Varying a nanobody against a bacterial TusA-related sulfurtransferase

The surface this nanobody covers lies mostly near the N-terminus of its target, a bacterial TusA-related sulfurtransferase. It takes in a short beta strand, the loops at either end and the side of a nearby helix, offering a mix of exposed backbone, charged groups and hydrophobic side chains.

The target sequence: MTEILDERGLSCPQPVLDTLKTLPSVQGGKLSVLVDTEAARENVARAAESKGWQLASVDEKDGDYTLHLVKKS

The starting nanobody, a VHH of 121 residues: EVQLVESGGGVVQPGRSLRLSCAASGFTLSDYGNHWVRQAPGKGLEWIGNILRGGHTNYNPSLKSLVTISRDDSTNTLYLQMNSLRAEDTAIYYCARGEPRRSSMEGLHYWGKGTLVTVSS

The predicted pose of the binder on its target:
């Protein structure tokens, strides 16, 4: 199953902190992070990229964002 | 002591609906992520979905249109509503406690014993 981290309803900086805590333990090199603010969307993606992950795509629906992250290499 | 007890399984005809229950004791459901997982005969575990702390639900995309997960905090009970049941939905259905905001099989440390659902004409 694709691993999901659901950070909707949380304000900055918590979605970034939770993402950074989670990335080292993700199996399979894929993580989907759900957020509900534009700030979290941008900051989570930037934080993940700083740790060797890349934003493969973003799905947006009704103010929610799903960030599909993949581990580089 | 943490316990999860599934109920509501049985034999049902194709096309019918069924609601499964998972009674939790020893912890408060709303403090954790709560999952439904099934295992069909001769198959591996298939994740159905969850309800996380904060009430957000996530579903296996292949099952999303057929299932609904809900939680009743007053009775500390997790529910799985299944609609339009098919023979391939025959399985043992388990509830499990996971991490509050993360959907990962790695974090499912507490499981019920399961309840059998048989969809047969």
């Amino acid at each position: 199953m694709t691993e999901i981290l659901d950070e909707r309803g949380l304000s900055c900086p918590q979605p970034v902190l939770d993402t950074l805590k989670t990335l080292p333990s993700v199996q399979g090199g894929k993580l989907s992070v759900l957020v509900d603010t534009e700030a979290a969307r941008e900051n989570v993606a930037r934080a993940a990229e700083s740790k060797g992950w890349q934003l493969a795509s973003v799905d947006e629906k009704d103010g929610d964002y799903t960030l599909h992250l993949v581990k580089k290499s | 002591e943490v316990q999860l007890v599934e109920s509501g399984g049985g034999v049902v005809q194709p096309g019918r609906s069924l609601r499964l229950s998972c009674a939790a004791s020893g912890f408060t459901l709303s403090d954790y992520g709560n999952h439904w997982v099934r295992q069909a005969p001769g198959k591996g575990l298939e994740w159905i979905g969850n309800i996380l702390r904060g009430g957000h639900t996530n579903y296996n995309p292949s099952l999303k249109s057929l299932v609904t997960i809900s939680r009743d905090d007053s009775t500390n009970t997790l529910y799985l509503q299944m609609n339009s049941l098919r023979a391939e939905d025959t399985a043992i259905y388990y509830c499990a406690r996971g991490e509050p905001r993360r959907s990962s099989m790695e974090g499912l440390h507490y499981w019920g014993k399961g309840t059998l659902v048989t969809v047969s004409s």

Every structure and every effect on binding here is a judgment from computer modelling, with nothing measured at the bench. Residues are numbered sequentially along each chain, without an antibody numbering scheme.

At the start, the binder's CDR3 loop runs along the target strand, with Arg101 and Ser103 pairing backbone to backbone with target Asp6 and Ile4. In CDR2, Leu52 and His56 rest on target Asp6, His56 also meets target Arg8, and Asn58 lies against target Ile4. Framework residue Trp47 covers target Met1. Each variant mutates the current lead, the best binder design so far, and is compared with it.

Binder Arg102 forms a salt bridge with target Glu3 and reaches the target helix, touching Thr22 and hydrogen bonding to Ser25. Is R102Y a help, a hindrance or neither for binding?

Result: A predicted help, and this variant becomes the current lead. Tyr102 gives up the salt bridge and the bonds to target Ser25, but hydrogen bonds to target Glu3 and packs against Glu3, Leu5 and Thr22. Its ring probably suits this partly hydrophobic patch between strand and helix.

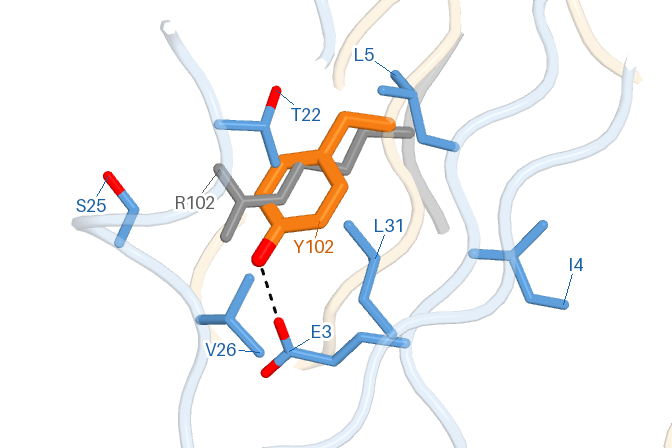
R102Y near target Glu3, Leu5, Thr22 and Ser25, with the old side chain gray, the new one orange and target residues blue. Only one of the repeated predictions is pictured each time, with dashes for its possible hydrogen bonds; the discussion ignores those that don't recur across predictions.

Binder Arg101 hydrogen bonds to the backbone of target Asp6 and Arg8 and leans on target Leu10, while binder Met105 touches target Met1. Would I regret ordering R101Q with M105F?

Result: Probably; predicted binding gets much worse, and no reliable pose emerges. Glutamine may be too short to replace arginine's bonds, though either mutation could be responsible.

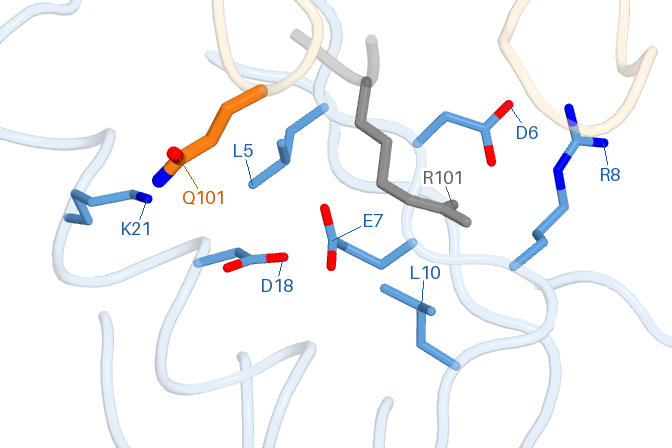
R101Q overlaid on the earlier pose, near target Asp6, Arg8 and Leu10.

In the current lead, His56 only grazes target Arg8, and Ser103 pairs with the backbone of target Ile4. Does a variant with H56T and S103A bind better or worse?

Result: Worse; predicted binding drops, so the lead stands. Thr56 hydrogen bonds to target Asp6 and packs against target Arg8, and Ala103 keeps the backbone pairing. These contacts do not explain the decline.

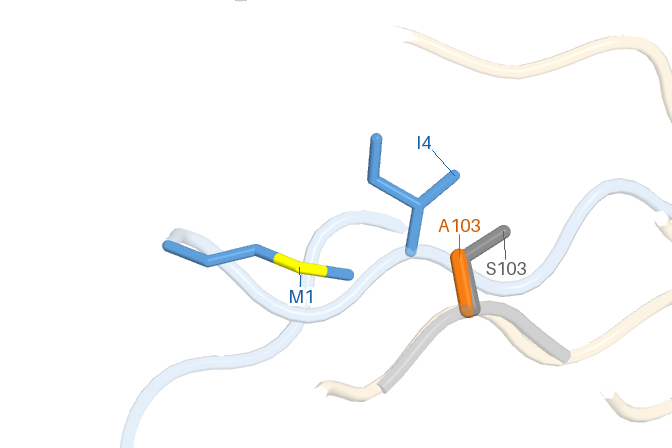
S103A beside target Met1 and Ile4.

What happens to binding with R101Y, which puts a ring where arginine holds the target backbone at Asp6 and Arg8?

Result: It is predicted to fall steeply, leaving the binder's placement uncertain. Tyrosine probably cannot mimic the way arginine's flexible chain brings several hydrogen bond donors to backbone carbonyls.

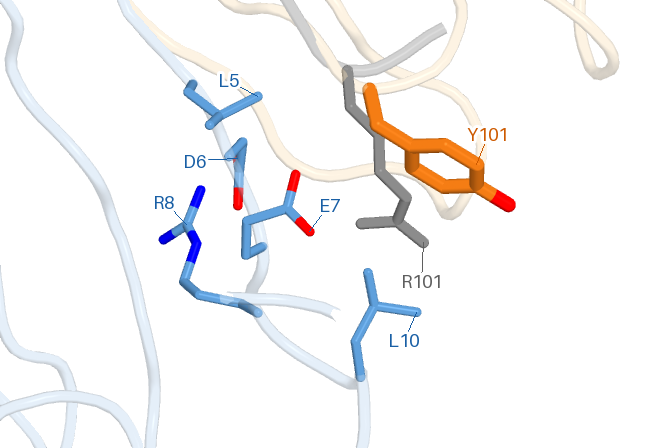
R101Y overlaid on the earlier pose, near target Asp6, Arg8 and Leu10.

Binder His56 brushes target Arg8, and Tyr102 covers target Glu3, Leu5 and Thr22. What is the verdict on H56Q with Y102T?

Result: A large hindrance in the prediction, with no dependable pose. Threonine likely covers less of the patch than the ring does, but H56Q may contribute too.

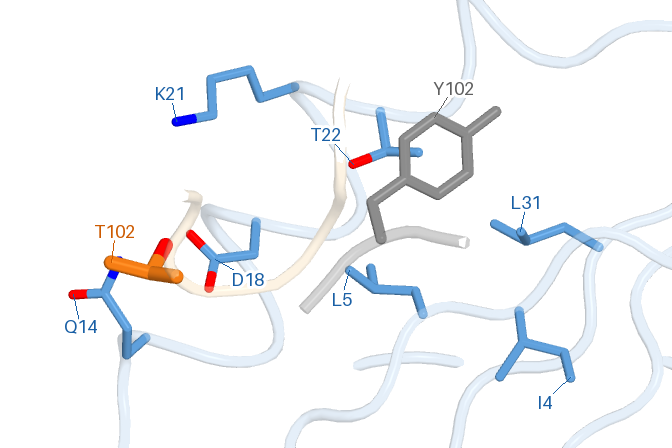
Y102T overlaid on the earlier pose, near target Leu5 and Thr22.

Y102S alone trades that same ring between the target's strand and helix for a small side chain. Is it an order I'd regret?

Result: Probably; computed binding is far worse, and the complex cannot be modelled with confidence. Serine also has a hydroxyl, which suggests that tyrosine's reach and packing surface are what matter.

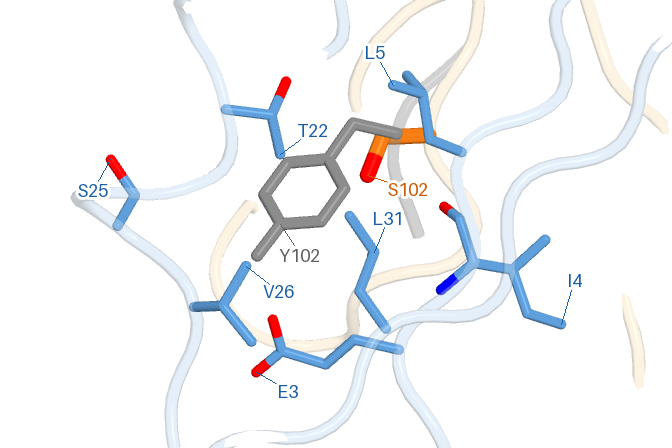
Y102S overlaid on the earlier pose, near target Glu3, Leu5 and Thr22.

Binder Leu52 makes only glancing contact with target Asp6 in the current lead. If I order L52T, should I expect better or worse binding?

Result: Much worse, by prediction, and without a trustworthy pose. So faint a contact does not explain the loss; leucine may help support the binder's own loops.

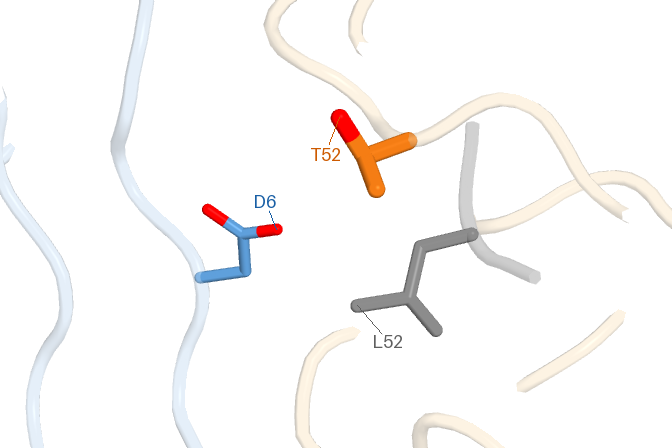
L52T beside target Asp6.

What happens when H56T alone replaces the histidine that skims target Arg8?

Result: Predicted binding goes down sharply, and no clear pose is found. The loss is milder when S103A accompanies this mutation, hinting that Ala103 partly compensates.

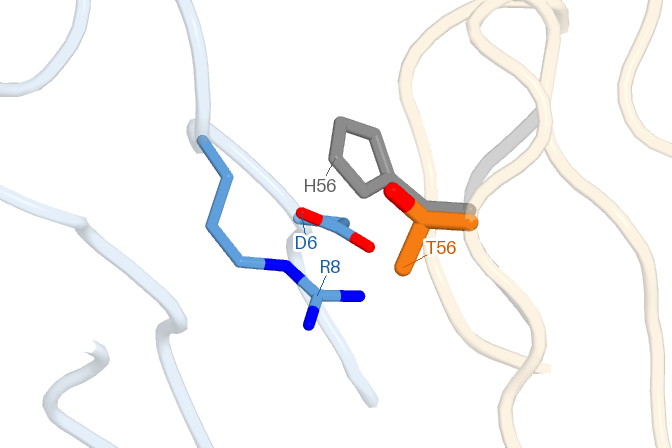
H56T overlaid on the earlier pose, near target Asp6 and Arg8.

Binder Arg101 grips the target backbone at Asp6 and Arg8, and Met105 rests on target Met1. Does R101Y with M105V help or hinder?

Result: It greatly hinders modelled binding, and the pose is unresolved. R101Y does similar damage alone, so valine at 105 offers no evident rescue.

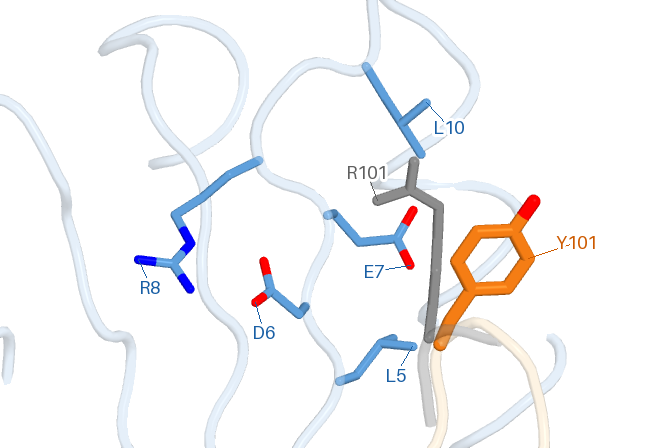
R101Y overlaid on the earlier pose, beside target Leu5 through Arg8 and Leu10.

Binder Ser104 sits against target Glu3. Would I be sorry to order S104G?

Result: Probably; expected binding is far weaker, with no convincing placement on the target. Glycine removes the side chain and may loosen the stretch of CDR3 that follows the target strand.

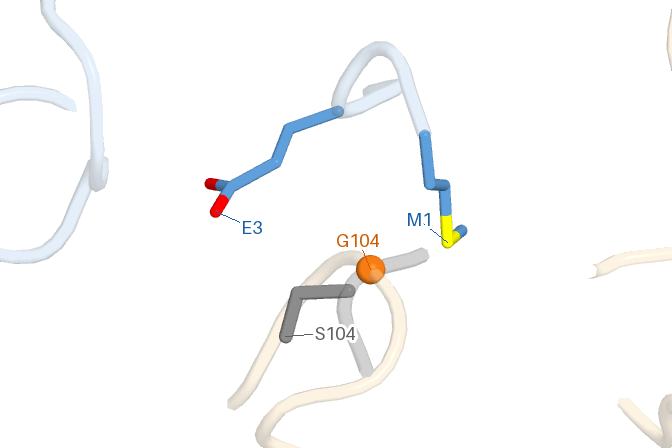
S104G overlaid on the earlier pose, near target Met1 and Glu3.

Binder Gly54, in CDR2, has no consistent contact with the target. Does G54R bind better or worse than the current lead?

Result: Better; predicted binding improves, and the lead now carries R102Y and G54R. Arg54 forms salt bridges with target Asp36 and Asp64 and packs against target Arg8. The acidic partners apparently outweigh the cost of bringing two positive charges together.

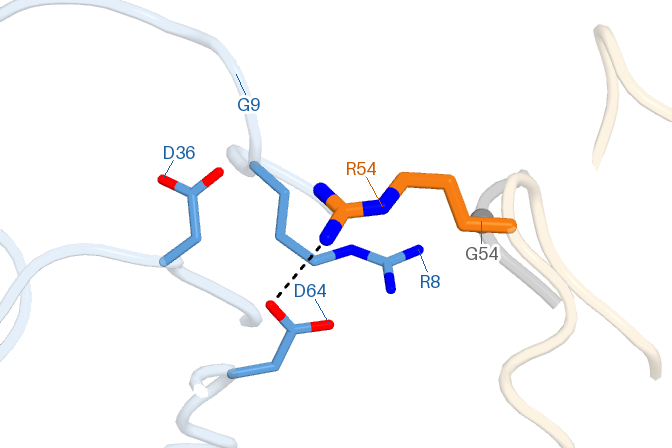
G54R near target Arg8, Asp36 and Asp64, with the old binder overlaid on the new pose.

In this lead, Arg53 has a salt bridge to target Asp6 and a backbone hydrogen bond to target Arg8, and Arg101 bonds to the backbone of both. What happens with R53Y and R101W together?

Result: Computed binding plunges, and no pose is reliable. Both mutations remove positive charge near target Asp6, a plausible cause, though their shares cannot be separated here.

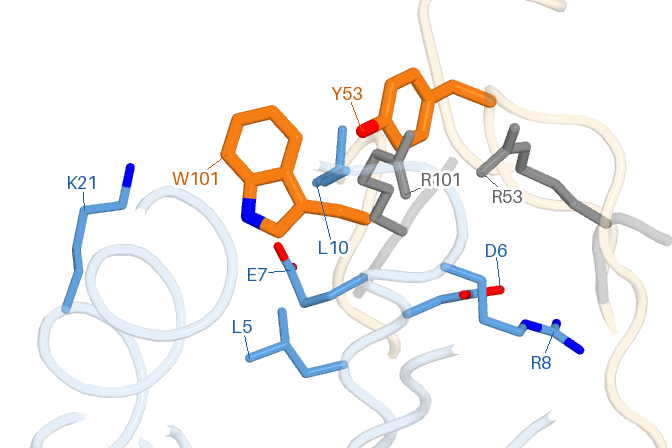
R101W and R53Y near target Asp6, Arg8 and Leu10.

R53W alone replaces the arginine that pairs with target Asp6. Help, hindrance or neither?

Result: A major predicted hindrance. Trp53 hydrogen bonds to target Asp6 and lies against it, but cannot form a salt bridge. Binder Ser103 gains contact with target Ile4, while Arg54 loses its bridge to target Asp64. The lost charge pairs seem to matter more than the added packing.

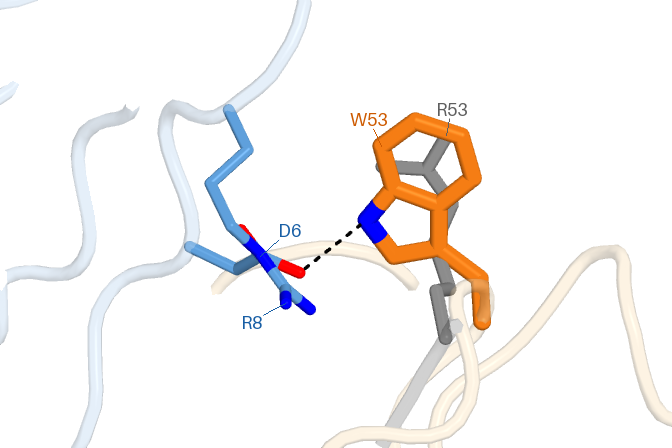
R53W beside target Asp6 and Arg8.

Binder Asn50 lightly touches target Met1 and Ile4, while Arg101 spans target Asp6, Arg8 and Leu10. Is N50L with R101H something I'd regret ordering?

Result: Probably; modelled binding is much worse. Leu50 remains a marginal contact, and binder His35 now meets target Met1. His101 keeps the bonds to target Asp6 and the contact with Leu10, but loses the bond to target Arg8. Its shorter reach may be the problem, although N50L is not tested alone.

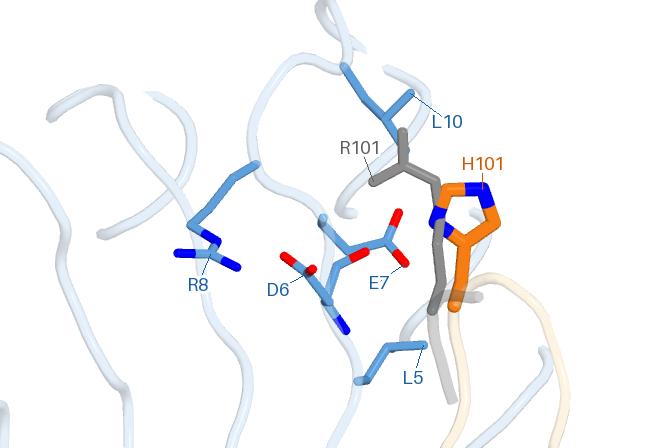
R101H near target Asp6, Arg8 and Leu10.

Binder Ser103 holds target Ile4 through its backbone. Would S103F bind better or worse?

Result: Far worse in the prediction, with no settled pose. A bulky ring probably keeps the two backbones from lying close together.

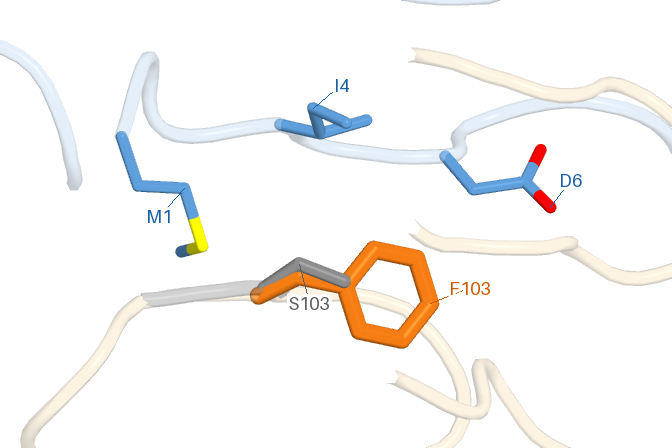
S103F near target Met1, Ile4 and Asp6.

With Arg54 in place, binder His56 rests against target Leu34, and Ser103 still pairs with target Ile4. What happens with H56T and S103A in this setting?

Result: Predicted binding goes up, and both mutations join the current lead. Thr56 hydrogen bonds to target Arg8 and Ala103 keeps the backbone pairing, while Arg53 loses its backbone bond to target Arg8. The same pair fares worse without G54R, so Arg54 may change the surroundings of target Arg8 in a way that suits threonine. Neither mutation can take sole credit.

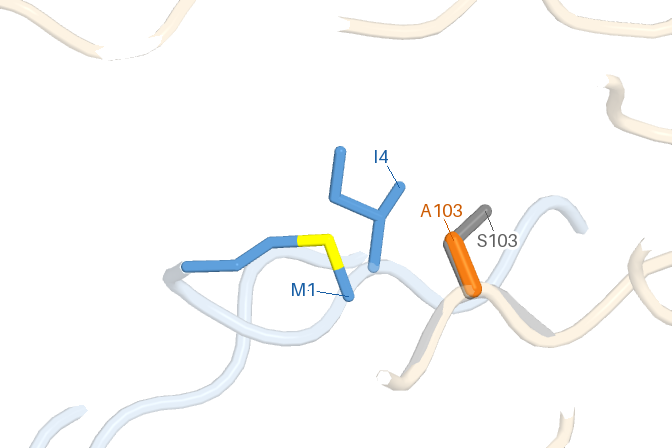
S103A next to target Met1 and Ile4.

Binder Arg54 now contacts target Arg8 and bridges to target Asp36, and Tyr102 covers target Glu3, Leu5 and Thr22. What is the verdict on R54Y with Y102R?

Result: A large hindrance to computed binding. Tyr54 stays against target Arg8 but has no salt bridge. Arg102 regains its original bonds to target Glu3 and Ser25 and loses the packing on Leu5. Both changes probably cost something.

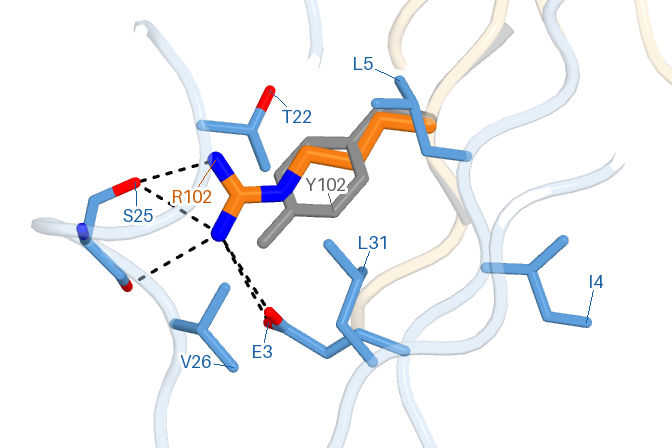
Y102R near target Glu3, Leu5, Thr22 and Ser25.

R54Q puts a neutral side chain in place of the arginine that reaches target Asp36. Would I regret that order?

Result: Probably; predicted binding gets much worse. The pose shifts, and Gln54 only skims target Asp6 and Arg8. This supports the idea that position 54 needs arginine's length and charge.

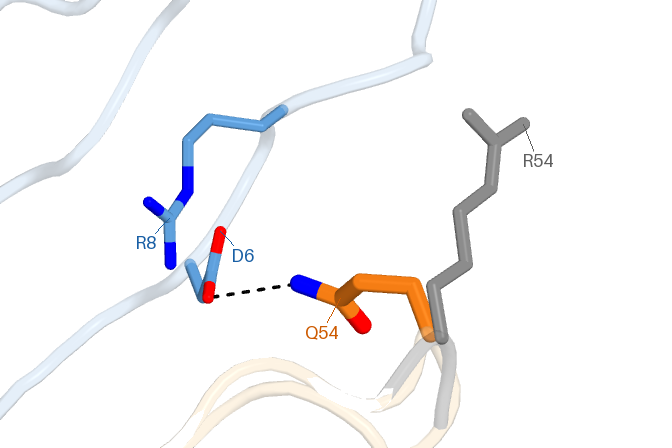
R54Q near target Asp6 and Arg8, with the old binder overlaid on the new pose.

Binder Leu52 sits loosely among target Ile4, Asp6, Arg8 and Leu34, while Tyr102 lies over target Glu3, Leu5 and Thr22. Does L52D with Y102R bind better or worse?

Result: Worse; expected binding drops, and the lead is unchanged. Asp52 gains a salt bridge to target Arg8 but sits near the like charge of target Asp6. Arg102 again bonds to target Glu3 and Ser25 without covering Leu5, and Ala103 adds packing against target Ile4. Losing tyrosine could account for the drop, so the effect of Asp52 is unclear.

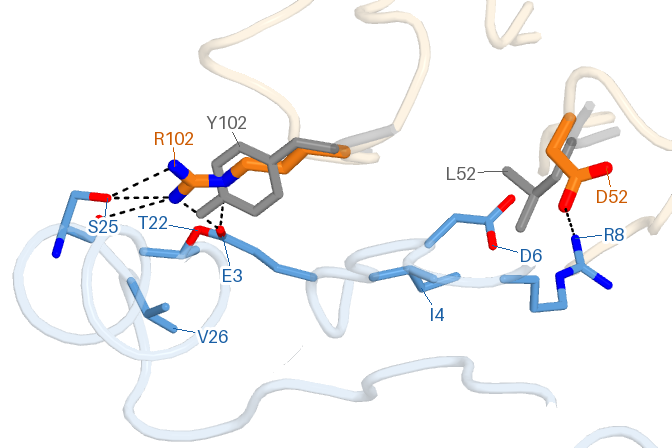
Y102R and L52D near target Glu3, Asp6, Arg8 and Thr22.

The best design overall carries G54R, H56T, R102Y and S103A. It is predicted to bind far better than the start, and its interface is modelled with confidence.

Its sequence: EVQLVESGGGVVQPGRSLRLSCAASGFTLSDYGNHWVRQAPGKGLEWIGNILRRGTTNYNPSLKSLVTISRDDSTNTLYLQMNSLRAEDTAIYYCARGEPRYASMEGLHYWGKGTLVTVSS

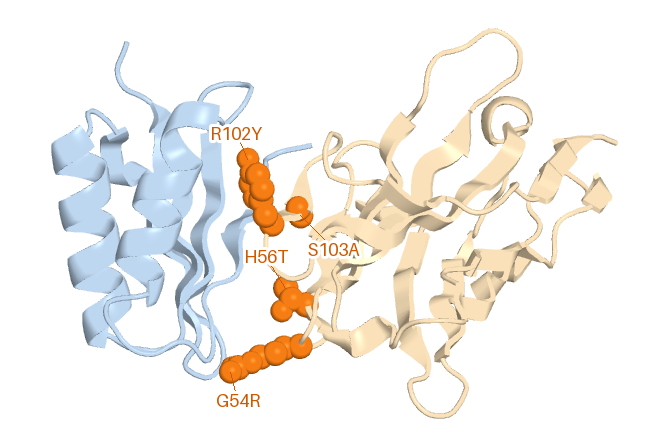
The whole final complex, with the target pale blue, the binder pale orange and side chains that differ from the start as orange spheres.

Against this target, the predictions favor a CDR3 that pairs backbone to backbone with target Ile4 and Asp6. They favor arginine at binder position 101 to reach the backbone of target Asp6 and Arg8, tyrosine at 102 to cover target Glu3, Leu5 and Thr22, a small residue at 103, and serine over glycine at 104. Around this core, binder Trp47 and Met105 cover target Met1, and Asn58 meets target Ile4.

In CDR2, the predictions favor long, positive side chains, with Arg53 facing target Asp6 and Arg54 facing target Asp36. Leucine remains the best supported choice at 52, and threonine at 56 comes out ahead only alongside Arg54 and Ala103. The changes they warn against are replacing any of the three arginines, shrinking Tyr102, crowding position 103 and putting glycine at 104.